# Shaping a minibinder for a fungal S26 peptidase

A target tyrosine marks this binding site: its backbone pairs with a strand of the binder, while a binder helix rests against it. The target is a peptidase S26 domain-containing protein from Leotiomycetes, and its partner is a 70-residue minibinder.

Target sequence: MSSRFARLPGRVFNRYYGHPTHLLAATLKTFFLAHVIWEYGYEISPTAGASMMPTFEVIGDYVISSKHYRRGRDIKVGDMVTFRSVTEPGERVIKRVIGLEGDYVLRDTPGSGSDKMIQVPQGHCWVTGDNLDASLDSRIWGPMPMGLIKGKLIAKVLPWSERKWLDNGLQRPELD

Starting binder: EILPFPVGDYYVRLYIIDDNLLGVVIRPLNPADILADDPAIRARNQRDTDAIARRVVREFEAAREAARRQ

Here is the predicted structure of the unmutated complex.
Amino acid sequence: MSSRFARLPGRVFNRYYGHPTHLLAATLKTFFLAHVIWEYGYEISPTAGASMMPTFEVIGDYVISSKHYRRGRDIKVGDMVTFRSVTEPGERVIKRVIGLEGDYVLRDTPGSGSDKMIQVPQGHCWVTGDNLDASLDSRIWGPMPMGLIKGKLIAKVLPWSERKWLDNGLQRPELD
Amino acid sequence: EILPFPVGDYYVRLYIIDDNLLGVVIRPLNPADILADDPAIRARNQRDTDAIARRVVREFEAAREAARRQ
């Protein structure tokens, strides 16, 4: 039997424009998926610069960030966040959250001779780079509004041999 | 790394990477004192946290210097 018999109009019956339950289910599935993606959106991006050494190399590292944490949602001390640069429009930077609202943090570099504390205002956080000598951060431009946070870094994925989950450092310290 | 411990009426955390102190974070233990509107409470917290920070930074630097001697 030739394949020409398979061209009959059975395909027409497979189109169910008159089946509102299928359309409604597909619409609800799409809406639910869009909601989930919006809540837990993930982004992979390269890192560059010396401000987070030794945690990240100057170039060559790729990370995954989660948009769930944008505007500071569920951010904890020790988390690494991305945000829009306050000095270079359109640039994104990575810094570590050192303090949250109500915390007292060192205003200046530790050991610089001025060990004065500043209280982080409500709705703000204090961020620094892991490489204090090469980082332009809250020590220079003050507390950062939580609303500027675009996301939290959750993993380093490239180089693949160095892939790891990025911990915020709030793991229980080993005592004694 | 964060090393939390209490000092007086405050909770202190140190953030340390590769034996370098990145920061000192101090928070009042009493939740009512956090972001308090009372100027006297804010002044006390400021004074106390400044004193704790000086001591903690000094002790960290001394410990790091001692460790370098082998």
């Amino acid at each position: 039997m030739s394949s020409r018999f398979a061209r009959l109009p059975g395909r027409v019956f497979n189109r169910y424009y008159g089946h509102p339950t299928h359309l409604l289910a597909a619409t609800l599935k799409t809406f639910f998926l869009a909601h989930v993606i919006w809540e837990y959106g993930y982004e992979i991006s390269p890192t560059a610069g010396a401000s987070m050494m030794p945690t990240f190399e100057v170039i060559g590292d790729y990370v995954i960030s989660s948009k769930h944490y944008r505007r500071g949602r569920d951010i904890k001390v020790g988390d690494m966040v991305t945000f829009r640069s306050v000095t270079e429009p359109g640039e994104r930077v990575i810094k570590r959250v050192i303090g949250l609202e109500g915390d007292y943090v060192l205003r200046d570099t530790p050991g610089s001779g001025s060990d004065k504390m500043i209280q982080v205002p409500q709705g703000h956080c204090w961020v620094t780079g892991d490489n204090l000598d090469a980082s332009l951060d809250s020590r220079i431009w003050g507390p950062m509004p939580m609303g500027l946070i675009k996301g939290k870094l959750i993993a380093k994925v490239l180089p693949w041999s160095e892939r790891k989950w990025l911990d915020n450092g709030l793991q229980r310290p080993e005592l004694d | 790394e964060i090393l939390p411990f209490p000092v007086g009426d405050y909770y202190v955390r140190l953030y340390i990477i590769d034996d370098n102190l990145l920061g000192v974070v101090i928070r009042p233990l009493n939740p009512a004192d956090i972001l308090a509107d009372d100027p006297a409470i804010r002044a006390r917290n400021q004074r106390d946290t400044d004193a704790i920070a000086r001591r903690v930074v000094r002790e960290f630097e001394a410990a790091r210097e001692a460790a370098r001697r082998q």

All structures and binding outcomes here are a model's predictions, not measurements.

## Round 1: D50Y

Problem: Binder D50, in the helix, hydrogen-bonds to the backbone of target M117. What does tyrosine do here?

Solution: Predicted binding is unchanged, so D50 stays. Y50 trades that bond for contact with target D115, perhaps an even exchange.

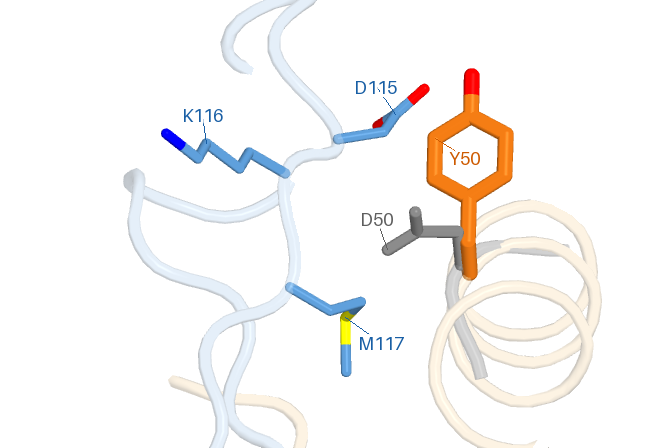
D50Y near target D115, K116 and M117, with the old side chain gray, the new one orange and target residues blue. Here and below, any dashes link polar atoms that lie close in one sampled model; the text counts only contacts that most of the models share.

## Round 2: V25S

Problem: On the binder's third strand, V25 lies against target I98 and D103. How does serine compare?

Solution: Predicted affinity is higher, and V25S joins the running best. S25 still touches I98 and now hydrogen-bonds to its backbone, which likely suits a small polar neighbor. Binder I2 also gains backbone bonds to target G169 and Q171.

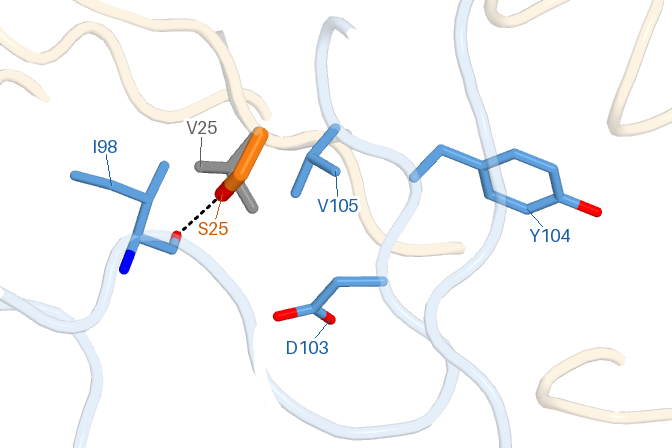
V25S beside target I98, D103, Y104 and V105.

## Round 3: L22N

Problem: Binder L22, on the same strand, contacts target loop residues D130 and L132. What follows from asparagine?

Solution: The variant scores level with the running best, and L22 remains. N22 keeps the L132 contact and bonds to the D130 backbone, possibly offsetting the lost hydrophobic surface.

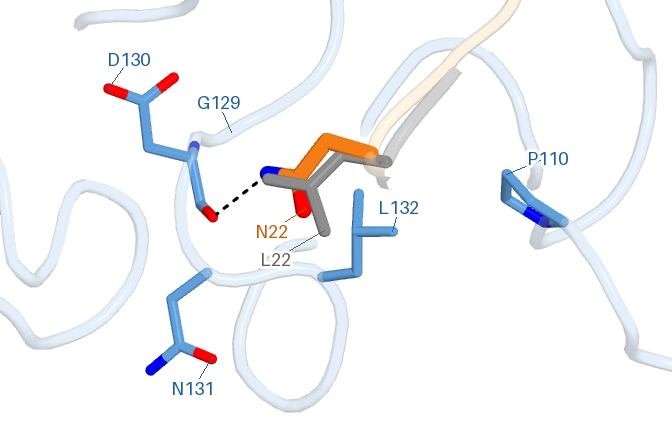
L22N with target D130, N131 and L132.

## Round 4: R13N

Problem: R13, on the binder's second strand, leans on target V77. Does shortening it to asparagine matter?

Solution: Predicted affinity holds steady, and R13 is retained. N13 leaves V77 and only grazes target L170, suggesting that arginine contributes little here.

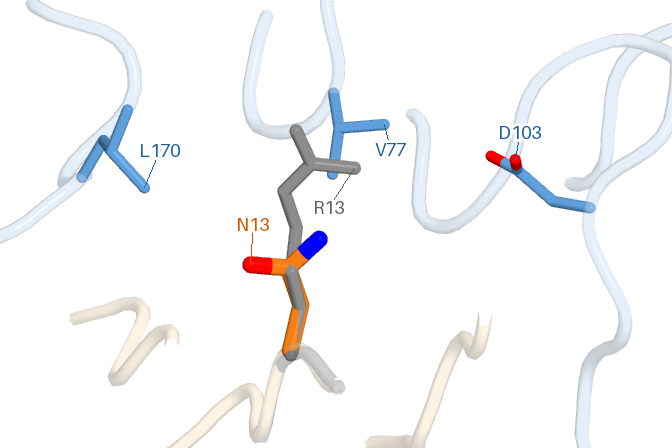
R13N among target V77, D103 and L170.

## Round 5: L35F

Problem: Binder loop residue L35 meets target E101, G102 and Q122. How does an aromatic ring fare?

Solution: By the model, binding is about as likely, so L35 stays. F35 additionally reaches target Q119, as does a hydrogen bond from the binder's I34 backbone. These extra contacts do not explain the tie.

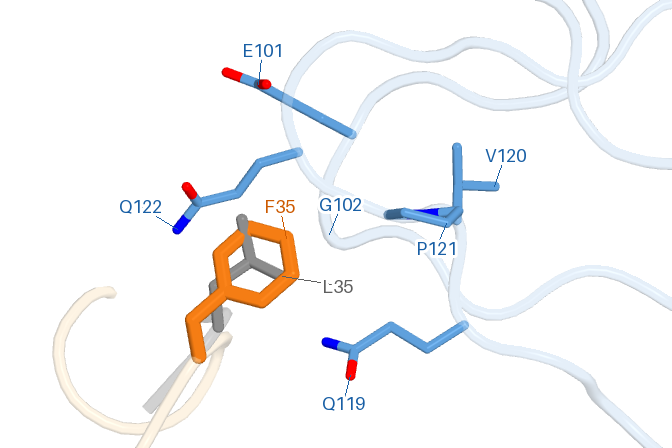
L35F near target E101, G102, Q119 and Q122.

## Round 6: G23I

Problem: G23, on the binder's third strand, just brushes target P110. What happens when it becomes isoleucine?

Solution: Predicted binding is reduced, and glycine is kept. I23 reaches target I98 and T128, and binder R13 gains a salt bridge to target D103, but binder L22 loses target D130. The branched side chain may wedge the strand out of position.

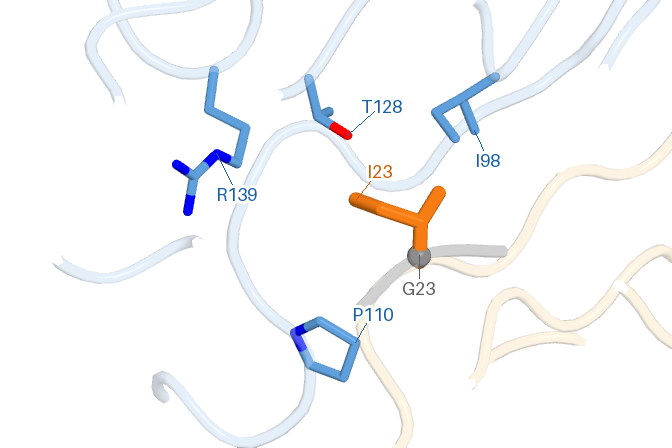
G23I with target I98, P110 and T128.

## Round 7: I2V/V57L

Problem: Binder I2, on the first strand, touches target V77, G169 and L170 and makes backbone bonds with G169 and Q171. In the binder's helix, V57 contacts target D115. What if the first shrinks and the second grows?

Solution: Predicted binding is unchanged, and neither substitution is kept. V2 retains only L170, whereas L57 adds target L106 and P110. A loss and a gain may cancel, though neither is tested alone.

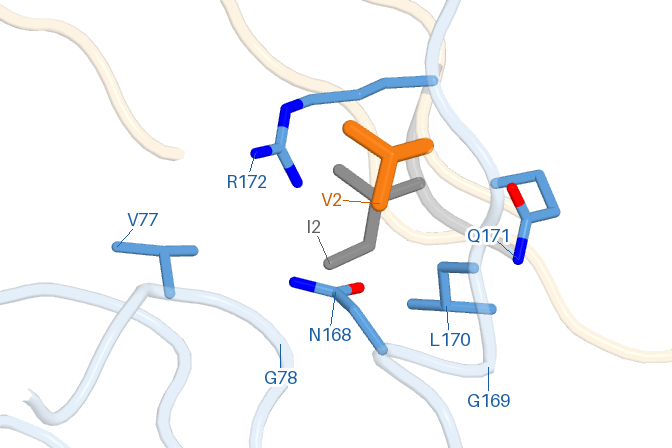
I2V beside target V77, G169, L170 and Q171.

## Round 8: Y15H/E61F

Problem: Y15, on the binder's second strand, hydrogen-bonds to target R96 and D130 and rests against R96 and I98. Binder helix residue E61 has no lasting target contact. How do histidine and phenylalanine compare?

Solution: The pair scores above the running best and is carried forward. H15 gives up R96 and D130 but stays against I98 and bonds to its backbone, while F61 covers target P110 and G111. Either the backbone bond or the ring against proline could be responsible, or both.

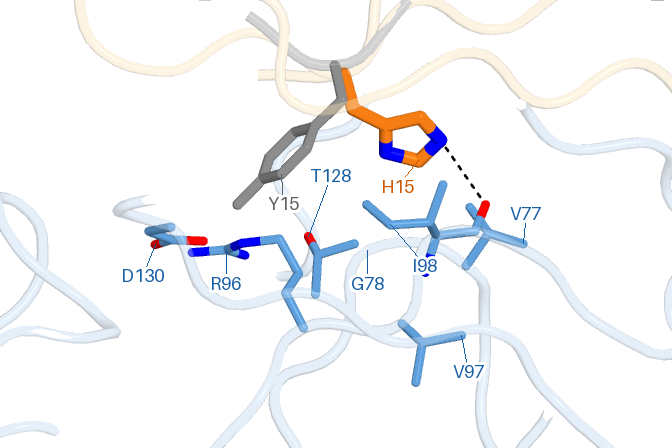
Y15H among target R96, I98 and D130.

## Round 9: L22N

Problem: With H15 and F61 in place, binder L22 still touches target D130 and L132. What does asparagine do in this setting?

Solution: Predicted affinity is about the same, so leucine stays. N22 again bonds to the D130 backbone and contacts L132, suggesting that this loop accepts either chemistry.

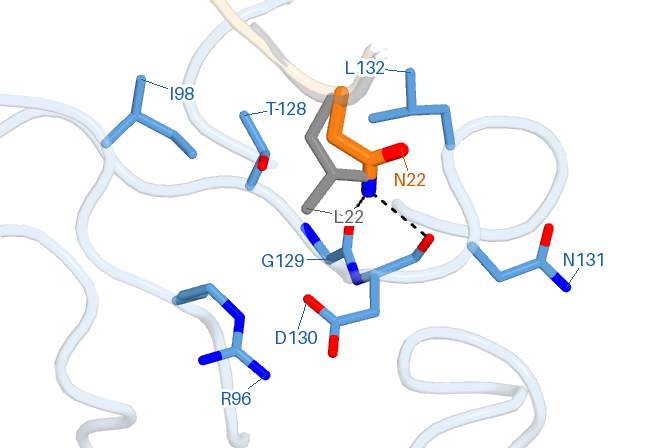
L22N near target R96, D130 and L132.

## Round 10: I26Y/T49V

Problem: Binder I26 pairs its backbone with target Y104 and touches target M117. From the binder's helix, T49 contacts both. What comes of tyrosine and valine here?

Solution: Predicted affinity is far lower, and both are dropped. Y26 and V49 keep the same partners, so local contacts do not explain the fall. Farther away, binder I2, P4 and I17 lose packing with target G169, L170 and D130, respectively. The bulkier ring or the missing threonine hydroxyl might shift the binder, but their effects cannot be separated.

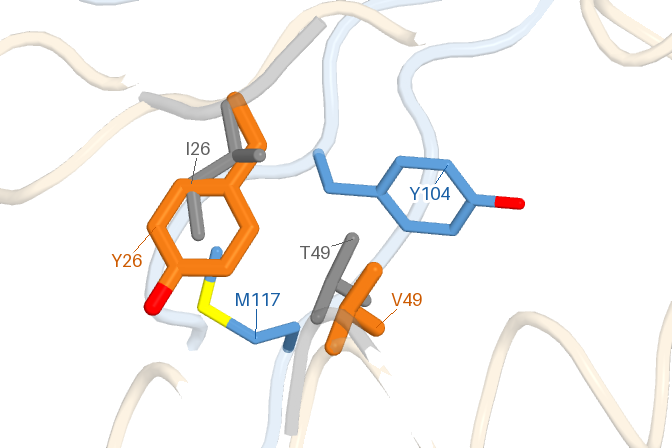
I26Y/T49V with target Y104 and M117.

## Round 11: V57K

Problem: Binder V57 sits against the acidic target residue D115. What does a positively charged lysine change?

Solution: The variant ties with the running best, which keeps V57. K57 forms a salt bridge with D115, touches target L106 and P110, and bonds to the backbones of P110 and S114. The cost of desolvating and ordering lysine may absorb these gains.

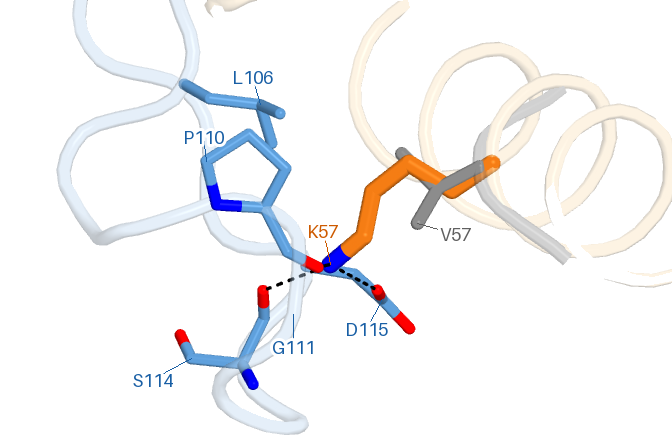
V57K beside target L106, P110, S114 and D115.

## Round 12: L35F

Problem: Binder L35 still lies against target E101, G102 and Q122. How does phenylalanine fare alongside H15 and F61?

Solution: Predicted binding is unchanged, and L35 remains. The added contacts with target Q119 return, so leucine probably already supplies what this patch needs.

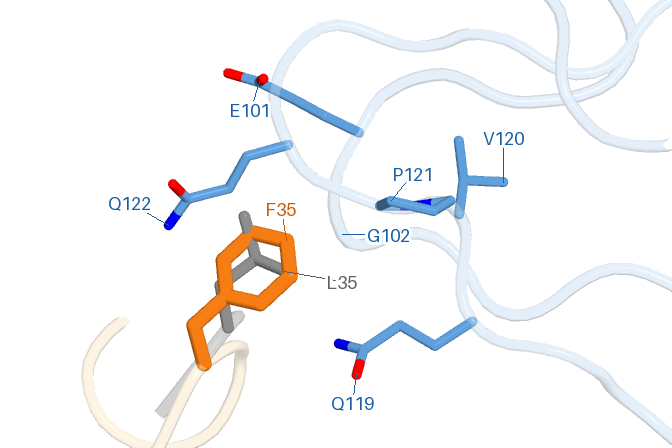
L35F with target E101, G102, Q119 and Q122.

## Round 13: E1G

Problem: The binder's first residue, E1, only skims target G169 and Q171. Does removing its side chain matter?

Solution: The design is more likely to bind, by the model, and E1G enters the running best. G1 hardly meets G169, and binder P4 loses target L170, so contacts offer no explanation. Removing a charge or freeing the terminus might help.

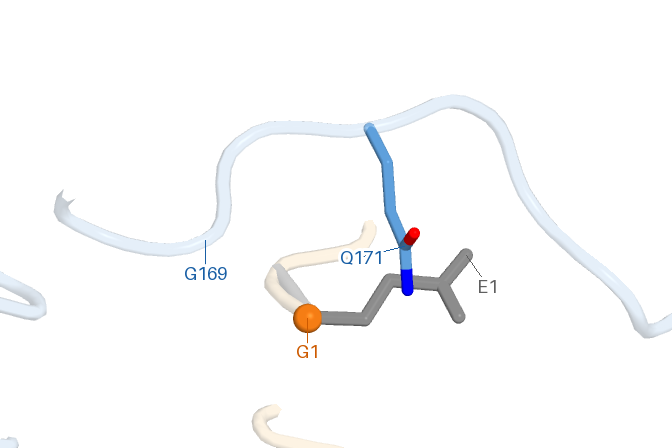
E1G near target G169 and Q171.

## Round 14: V57R

Problem: Binder V57 continues to touch target D115. How does arginine compare?

Solution: It is neither superior nor inferior by the score, so valine stays. R57 forms a salt bridge with D115, and binder P4 regains target L170. As with lysine, competition from water may leave the charge pair worth little.

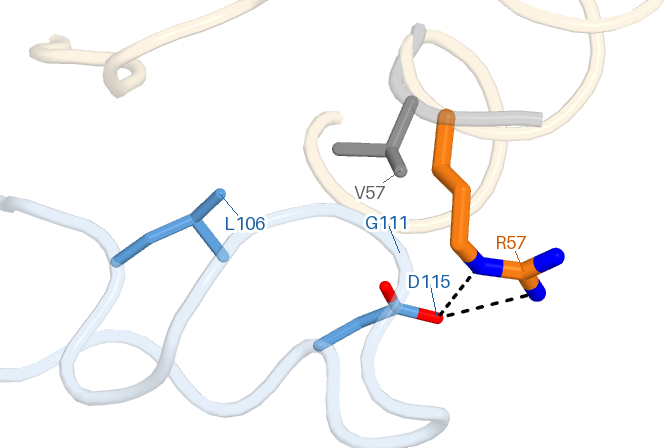
V57R beside target L106, G111 and D115.

## Round 15: R54K

Problem: R54, in the binder's helix, also contacts target D115. What does the shorter lysine do?

Solution: Predicted affinity is essentially the same, and R54 is kept. K54 scarcely reaches D115, which suggests that this contact is dispensable.

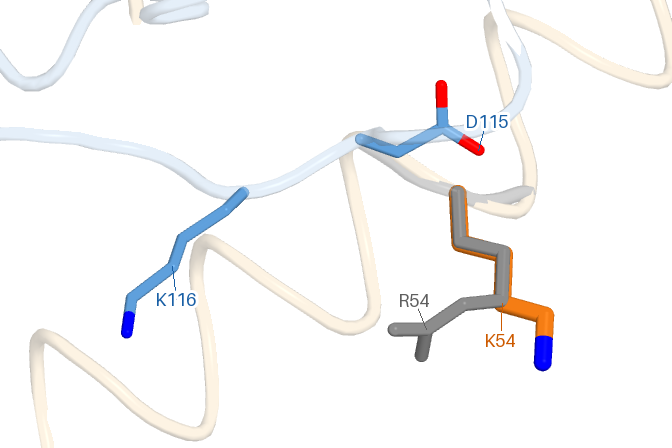
R54K with target D115 and K116.

## The overall best

The best design carries E1G/Y15H/V25S/E61F. It scores far above the start, and its interface is predicted with confidence.

Final binder: GILPFPVGDYYVRLHIIDDNLLGVSIRPLNPADILADDPAIRARNQRDTDAIARRVVREFFAAREAARRQ

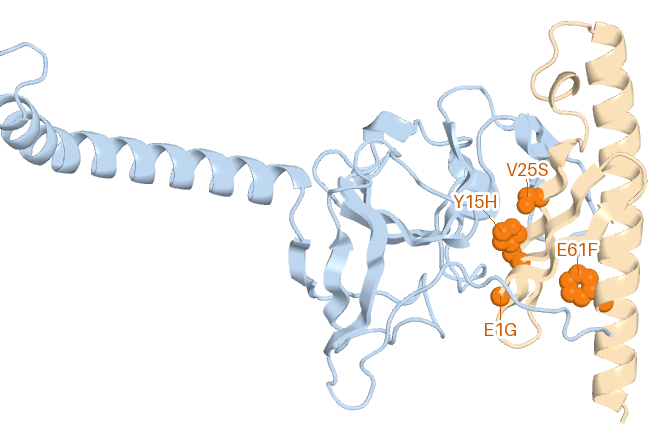
The whole final complex, with the target pale blue, the binder pale orange and side chains that differ from the start as orange spheres.

## What this target wants

The predictions favor a binder strand that pairs with the target's, with binder V24 and I26 bonding to the backbones of target L106 and Y104. Binder R27 adds a salt bridge to target D103, the helix covers target Y104 and M117, and binder I2 lies along target G169 and L170.

Near target I98, they favor compact hydrogen-bonding side chains: serine at binder position 25 and histidine at 15, the latter tested only together with phenylalanine at 61, which covers target P110 and G111. Glycine is preferred to glutamate at binder position 1.

Binder positions 13, 22, 35, 50, 54 and 57 tolerate the alternatives tried, and salt bridges to target D115 bring no predicted gain. The model argues against isoleucine's bulk at binder position 23 and, most strongly, against the I26Y/T49V pair beside target Y104 and M117.